The target is a t-SNARE coiled-coil homology domain-containing protein from Salvia splendens.

Target sequence: MADEPSFHEEFADADNADSDEIADLHQKSSDLEEENRNIIQENMDYLQRINDLTASVDELSSGVADLKNQTDLEGEISRAEFSGLKSQLDGRDENSSCGVRQRESMLVGGTAIATAAAVIC

Starting minibinder sequence: RRRRLRRLIDQLIDQLASLKELKALLKELHESNRRRSRSSSSSSSSSKEQKKQQKIISKLFNIAIENIKKLESNMKDFAKELKS

Predicted starting complex, target first:
């Protein structure tokens, strides 16, 4: 006599449990793939932000260097004008259009400047 | 006046140095985060660590952006004083 009806019932229950397990694994796999894509996107976003930050810092570094050079040059002019200037000034009236002040317009228009007392916490 | 200008330019230089240090830290944290991603660790413990690291990095970027804005503004003000 056949016992296959009972065997079929057990087989059907086992098939349902396997099907649920496979569906659960597919869902977990899909969730992991989405998390991986999100991580990759976040890393790409941070790399772009680092590149933008680097460009901004480089631009500021050049601006600060220019301001320092101009500040040092202003100090040199003041000393030269005072220490031995009486004889030099007598011969230099027409040289005011040239000399160490020739970059004054670039000094004003080339770089944005901030008072350091207000700048960084 | 000359002493004030000297002090202000030195402060700008210090602010720039601090910003460069913050940038270097952000680059180090990004590289560290990238190495963990390459290990393909996807456990829940690894995911929580990466989310915490990402939050720290995001805060540091916001600080860097604010420091850039402050330094730009202070450089503009210094140029005006240098001209006057």
């Amino acid at each position: 006599m056949a016992d296959e009806p009972s065997f079929h019932e057990e087989f059907a229950d086992a098939d349902n449990a396997d099907s649920d397990e496979i569906a659960d694994l597919h869902q977990k796999s899909s969730d992991l793939e989405e998390e991986n894509r999100n991580i990759i996107q976040e890393n790409m976003d941070y790399l772009q932000r680092i590149n933008d930050l680097t460009a901004s810092v480089d631009e500021l570094s050049s601006g600060v260097a220019d301001l320092k050079n101009q500040t040092d040059l202003e100090g040199e002019i003041s000393r030269a004008e005072f220490s031995g200037l009486k004889s030099q000034l007598d011969g230099r009236d027409e040289n005011s259009s040239c000399g160490v002040r020739q970059r004054e317009s670039m000094l004003v228009g080339g770089t944005a400047i901030a008072t350091a007392a207000a700048v960084i916490c | 006046r000359r002493r004030r200008l000297r002090r202000l330019i030195d402060q700008l230089i210090d602010q720039l140095a601090s910003l460069k240090e913050l940038k270097a830290l952000l680059k180090e944290l990004h590289e560290s985060n990238r190495r963990r991603s390459r290990s393909s660790s996807s456990s829940s413990s690894s995911s929580k660590e990466q989310k915490k690291q990402q939050k720290i990095i995001s805060k540091l970027f916001n600080i860097a952006i604010e420091n850039i804005k402050k330094l730009e503004s202070n450089m503009k003000d210094f140029a005006k004083e240098l001209k006057s």

All structures and binding outcomes here are computed predictions, and none has been measured.

Are the binder edits K23->L/M75->I beneficial, detrimental or neutral? Detrimental, the prediction says, so the starting design remains the running best. K23, on the binder's first helix, lies across target L53, T54 and V57, while M75, on its second, reaches target L60, G63, V64 and L67. The edited binder cannot be placed reliably. Branched side chains may fit less well than long, flexible ones, though either edit could be responsible.

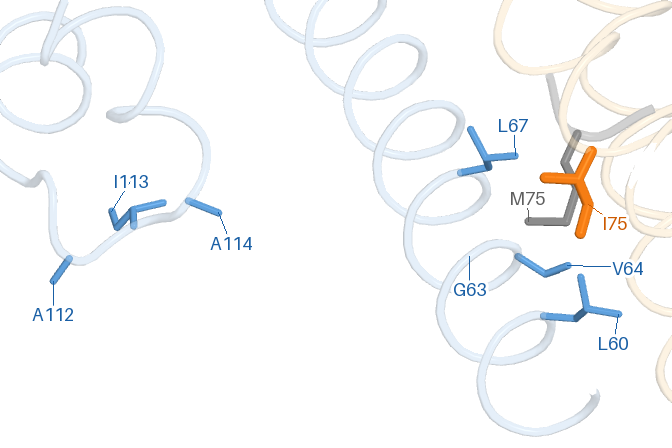
M75->I beside target L60, G63, V64 and L67, with the old side chain gray, the new one orange and the target's residues blue. Throughout, dashed lines are the polar contacts of just the one model drawn; the discussion ignores those that don't recur across predictions.

Does binding survive H30->N/F78->L intact? Yes, and it is predicted to improve, making this design the running best. Binder H30 touches target N43, L47 and I50, whereas asparagine keeps only I50; leucine at 78 retains phenylalanine's contact with target L67. Elsewhere, binder L26, R34 and K51 pick up target I50, N43 and E35, respectively. Smaller side chains may let the helices settle together more closely.

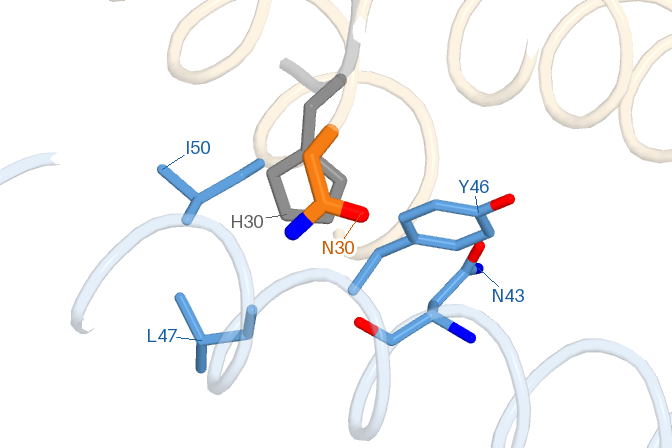
H30->N near target N43, Y46, L47 and I50.

Is L16->F/K20->R likely to improve, impair or maintain binding? It likely impairs it severely. Binder L16 nestles among target L60, S61 and V64, and K20 leans on target V57 while hydrogen bonding to S61. No dependable placement emerges for the new design. Both replacements are bulkier, so crowding around target S61 is a plausible cause.

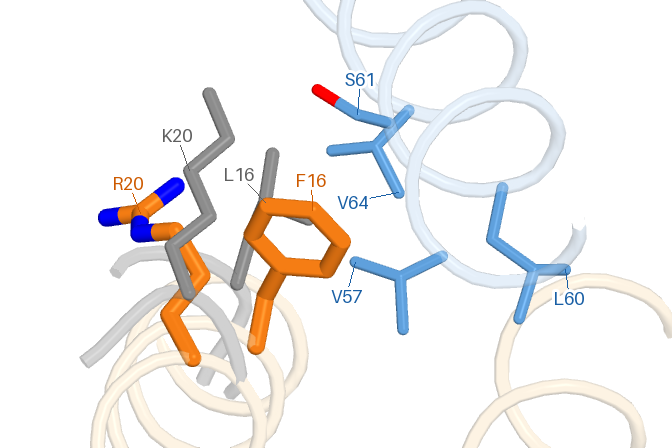
L16->F/K20->R facing target V57, L60, S61 and V64.

Which label suits I13->T/F61->M: beneficial, detrimental or neutral? Detrimental, as modelled. Threonine at 13 gives up isoleucine's contact with target K68. Methionine at 61 keeps target R49 and gains I50, but leaves Y46 and L53, which the phenylalanine ring covers. Binder R6 also loses its salt bridge to target D72. The reduced nonpolar coverage probably contributes.

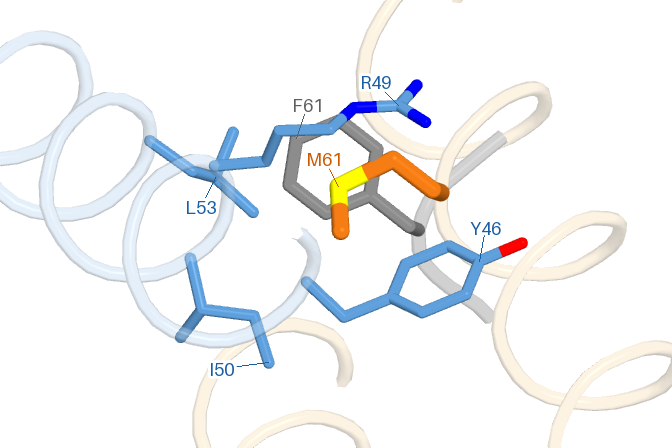
F61->M among target Y46, R49, I50 and L53.

Does binding come through S58->V/A64->M intact? No, it is predicted to weaken sharply. Valine at 58 touches target Y46 but cannot make serine's hydrogen bond to it. Methionine at 64 extends alanine's contact with target L53 to T54, yet binder L16, K20 and K23 lose their links to target L60, S61 and L53, respectively. The longer side chain may wedge the first helix away.

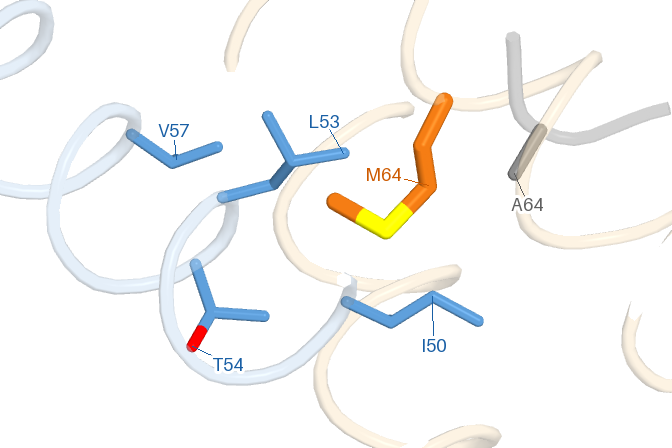
A64->M near target I50, L53, T54 and V57.

Should we expect L26->A/M75->L to improve, impair or maintain binding? It likely impairs it greatly, leaving the binder's position uncertain. Alanine has less reach than binder L26, which meets target I50, and leucine is a branched substitute for M75 in the patch from target L60 to L67. Both designs that replace this methionine fare worse, suggesting its shape matters, although each carries another edit.

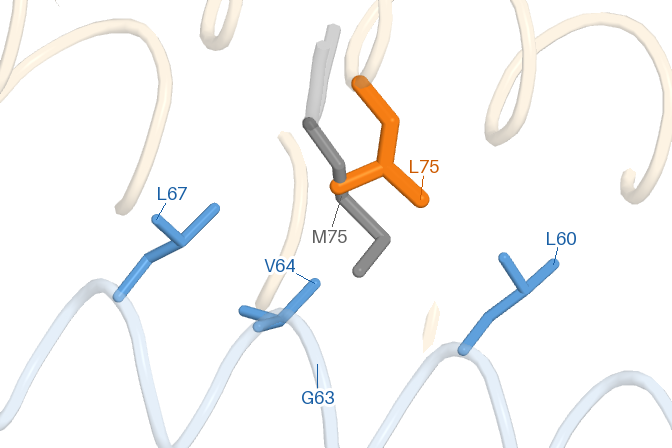
M75->L beside target L60, G63, V64 and L67.

Would you call I9->D/A64->Y beneficial, detrimental or neutral? Strongly detrimental in the prediction, with no trustworthy arrangement of the complex. Binder I9 rests against target L67, K68 and T71, where aspartate would put a charge in a largely nonpolar contact. Tyrosine at 64 needs far more room beside target L53 than alanine does. Either could explain the loss.

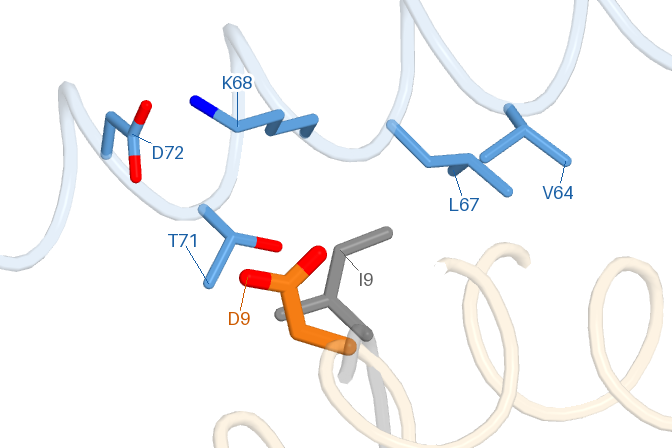
I9->D laid onto the earlier design's pose, near target L67, K68 and T71.

Does binding stay intact with I9->M/I13->L? Yes, it is predicted to be about the same, and the running best stands. Methionine at 9 holds target L67 and K68 but drops T71, while leucine at 13 leaves target K68 and just grazes V64. Binder R6's salt bridge and L16's contact with target L60 go too, at no evident cost. This end seems to tolerate swaps between hydrophobic side chains.

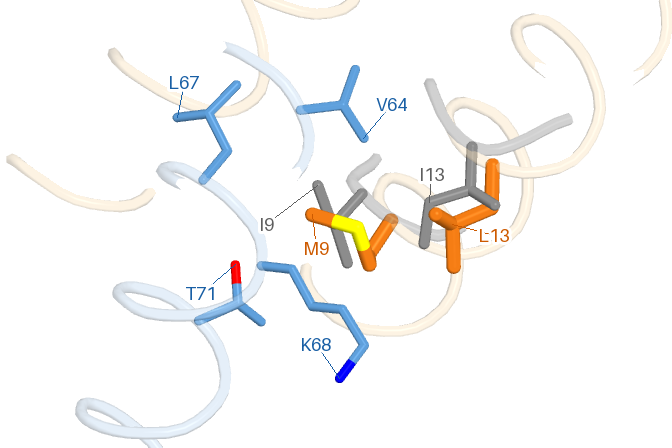
I9->M/I13->L alongside target V64, L67, K68 and T71.

Will R34->I/E72->S improve, impair or maintain binding? It likely impairs it badly. Binder R34 lies against target N43 and E72 against target L60, and the edited design has no credible docked position. Charged residues can pack through their carbon chains, a reach these shorter replacements may lack. Both substitutions are also less favorable to a helix.

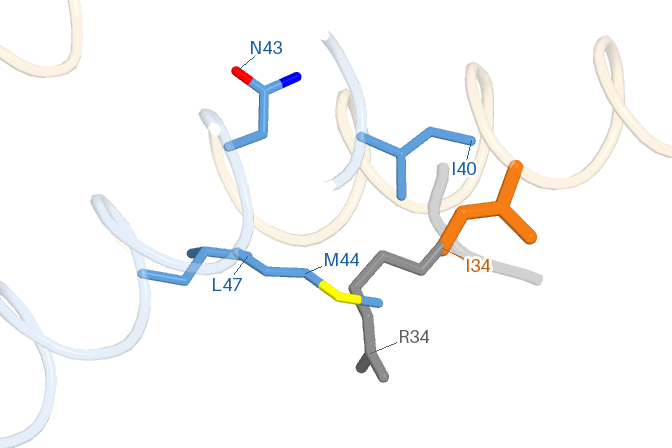
R34->I near target I40, N43, M44 and L47.

Is L19->I/Q50->K beneficial, detrimental or neutral? The computed outcome is detrimental. Binder L19 sits against target V57, which isoleucine only brushes, while lysine at 50 preserves glutamine's contact with target I39. Binder A64 also slips off target L53. A looser hydrophobic fit in the middle of the interface is one possible explanation.

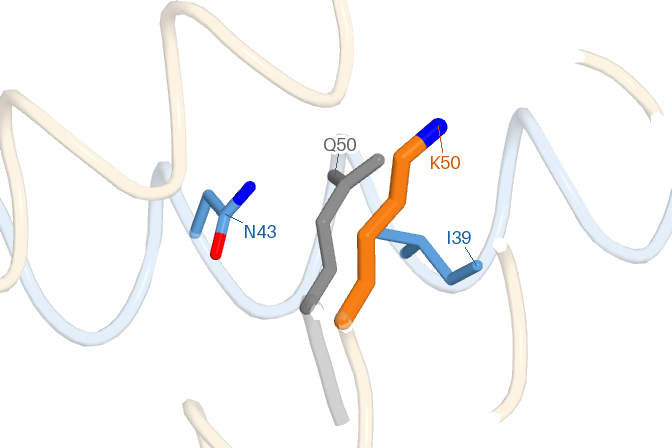
Q50->K beside target I39 and N43.

Can binding withstand L19->Q/I57->T? No, it is predicted to weaken greatly, and the binder's placement becomes unreliable. Binder L19 covers target V57, and binder I57 meets the ring of target Y46. Both edits put polar groups against nonpolar surface, where they are unlikely to recover the hydrogen bonds they would make with water.

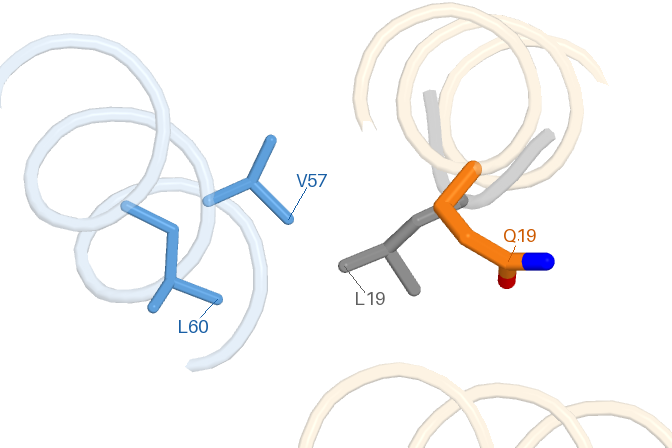
L19->Q laid onto the earlier design's pose, facing target V57 and L60.

Does K23->H/K27->I improve, impair or maintain binding? It likely maintains it, and the edits are not kept. Histidine at 23 retains lysine's contacts with target L53 and T54, adds V57, and hydrogen bonds to T54 and the nearby backbone. However, isoleucine at 27 only skims target I50, which lysine rests on, and binder A64 and E72 lose target L53 and L60. The gains and losses may cancel.

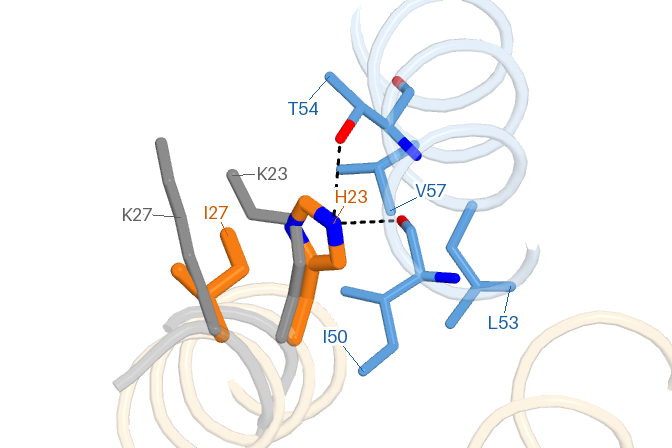
K23->H/K27->I near target I50, L53, T54 and V57.

How does S43->F/A64->F rate: beneficial, detrimental or neutral? Highly detrimental, by prediction, with no convincing placement. Binder S43 lies in the connecting loop without a steady target contact, whereas A64 faces target L53. Methionine, tyrosine and phenylalanine at 64 all accompany large losses, which points to limited space there, though none is tested alone.

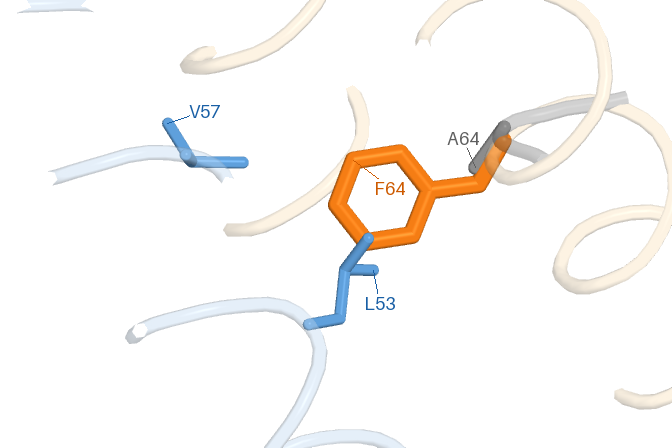
A64->F laid onto the earlier design's pose, beside target L53 and V57.

Is binding preserved with S47->I/I65->T? Yes, and it is predicted to improve, so both edits enter the running best. Serine at 47, early in the second helix, hardly reaches target E35 and I39; isoleucine settles against both and against L32. Binder Q54 trades other contacts for a hydrogen bond to target E42. Position 65 has no steady target contact either way, so the added hydrophobic packing at 47 is the likelier source of the gain.

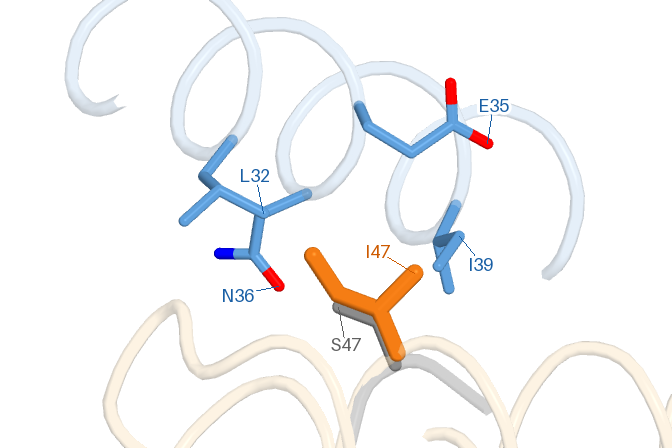
S47->I among target L32, E35, N36 and I39.

Would L26->G/K51->R improve, impair or maintain binding? It likely impairs it. Arginine at 51 keeps lysine's salt bridge to target E35, adds one to E42 and touches I39. Glycine at 26, however, all but loses leucine's contact with target I50 and tends to destabilize a helix. That cost may outweigh the extra charge pairing, in keeping with the poor result for the design containing L26->A.

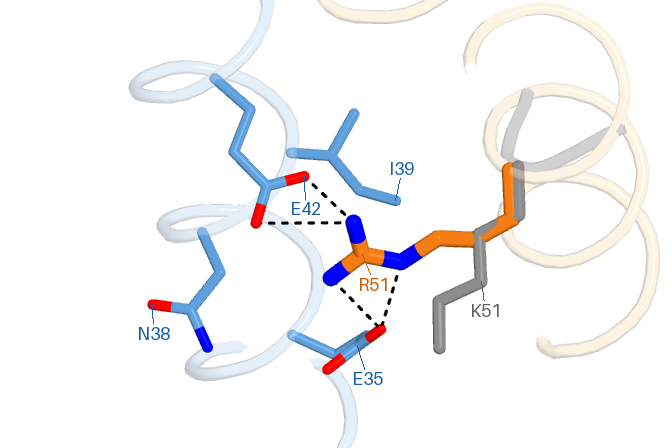
K51->R near target E35, N38, I39 and E42.

Is the effect of L16->V/I47->F beneficial, detrimental or neutral? It is predicted to be detrimental. Valine at 16 keeps target S61 and V64 but falls short of L60. Phenylalanine at 47 adds target N36 to isoleucine's contacts, while binder S42 loses target L32 and Q54 loses its hydrogen bond to target E42. The contacts do not single out a cause, since binder L16 also lets go of target L60 in the neutral I9->M/I13->L design.

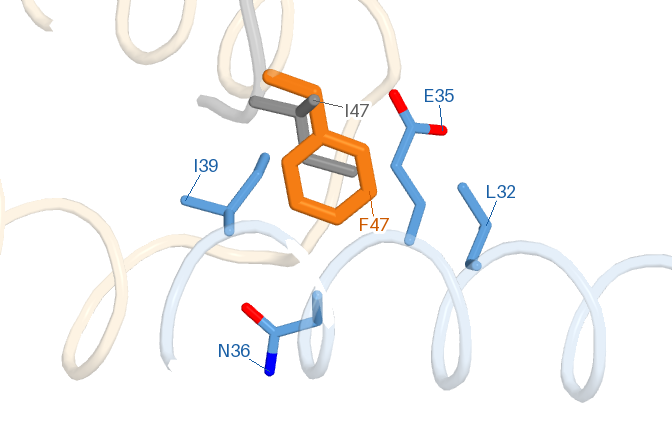
I47->F facing target L32, E35, N36 and I39.

Does binding hold up under R2->Q/Q54->L? Yes, and the prediction improves, giving a new running best. Glutamine at 2 loses arginine's hydrogen bond to target S78 but touches both S78 and E74. Leucine at 54 exchanges hydrogen bonds to target E42 and N43 for close contact with those residues and Y46. Binder N30 and N33 also engage target N43. A snug nonpolar fit may be worth more here than hydrogen bonds for which water competes.

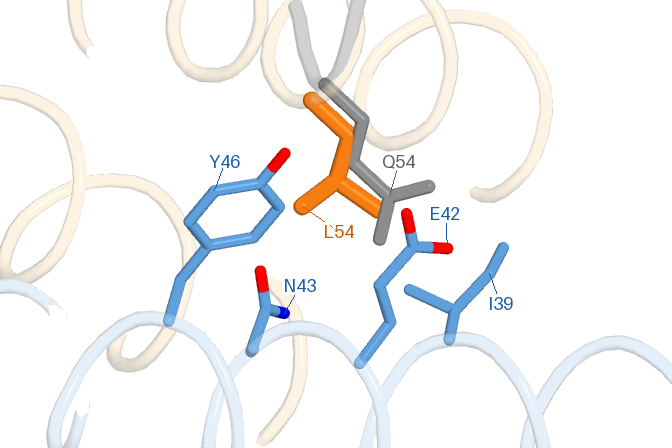
Q54->L among target I39, E42, N43 and Y46.

Is S58->K/E72->K expected to improve, impair or maintain binding? It likely impairs it heavily. Lysine at 58 forms a salt bridge with target E42 but forfeits serine's hydrogen bond to Y46, as valine does. Lysine at 72 still touches target L60. The binder shifts, however: R1 and R6 lose their salt bridges to target E74 and D72, and I9 leaves target L67 as binder L5 moves in. The new charge pair apparently cannot offset this rearrangement.

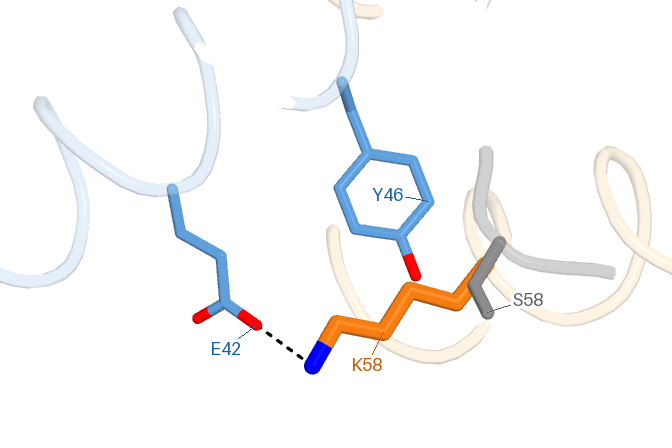
S58->K beside target E42 and Y46.

Is K27->R/S42->A best described as beneficial, detrimental or neutral? Neutral, as computed, so the running best is unchanged. Arginine at 27 swaps lysine's contact with target I50 for a hydrogen bond to T54. In the loop, alanine at 42 still touches target N36 but lacks serine's hydrogen bond to it and its contact with target L32. Both positions appear to allow some variation.

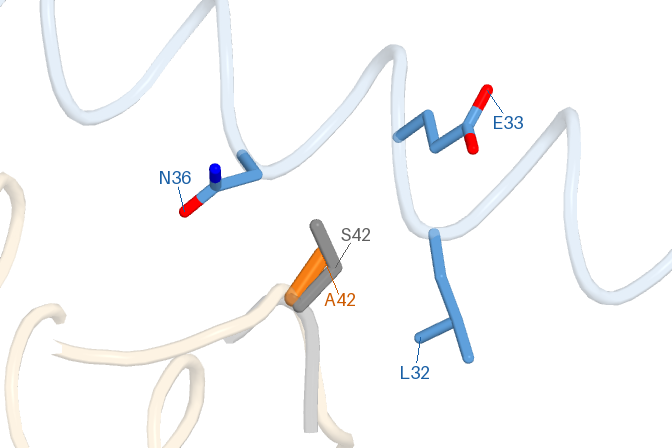
S42->A near target L32, E33 and N36.

The best design overall carries R2->Q/H30->N/S47->I/Q54->L/I65->T/F78->L. Its predicted binding is far better than that of the starting design, and its interface is modelled with confidence.

Final sequence: RQRRLRRLIDQLIDQLASLKELKALLKELNESNRRRSRSSSSSSSSIKEQKKQLKIISKLFNIATENIKKLESNMKDLAKELKS

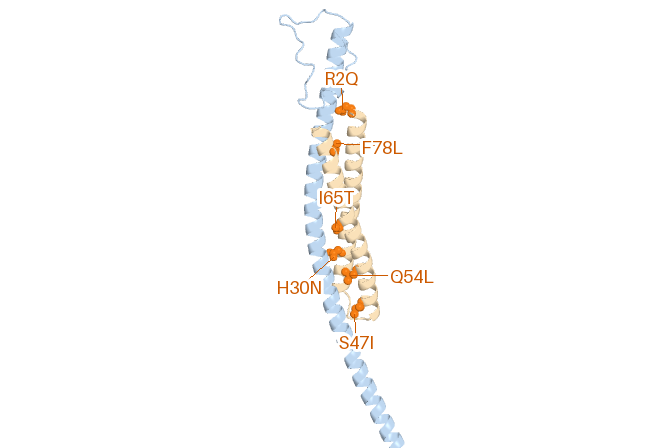
The whole final complex, with the target pale blue, the binder pale orange and the side chains that differ from the start as orange spheres.

For this target, the predictions favor two binder helices that cover a long, mostly hydrophobic stripe running through target I39, Y46, I50, L53, V57, L60, V64 and L67. On the binder's first helix, they favor leucine at 16, 19 and 26, with hydrophobic residues of more flexible identity at 9 and 13. On the second, they favor aliphatic side chains at 47 and 54, isoleucine at 57, phenylalanine at 61, a small alanine at 64 and methionine at 75. The smaller asparagine at 30 and leucine at 78 do well together.

Along the edges, the preferred design keeps binder K20 and S58 hydrogen bonded to target S61 and Y46, and the long side chains of binder R34 and E72 against target N43 and L60. The predictions argue against bulk at binder position 64, polar residues in the hydrophobic contacts, trimming binder L26, and relying on an extra salt bridge to make up for disturbed packing. Because every edit is tested with a partner, each single-position preference remains an inference.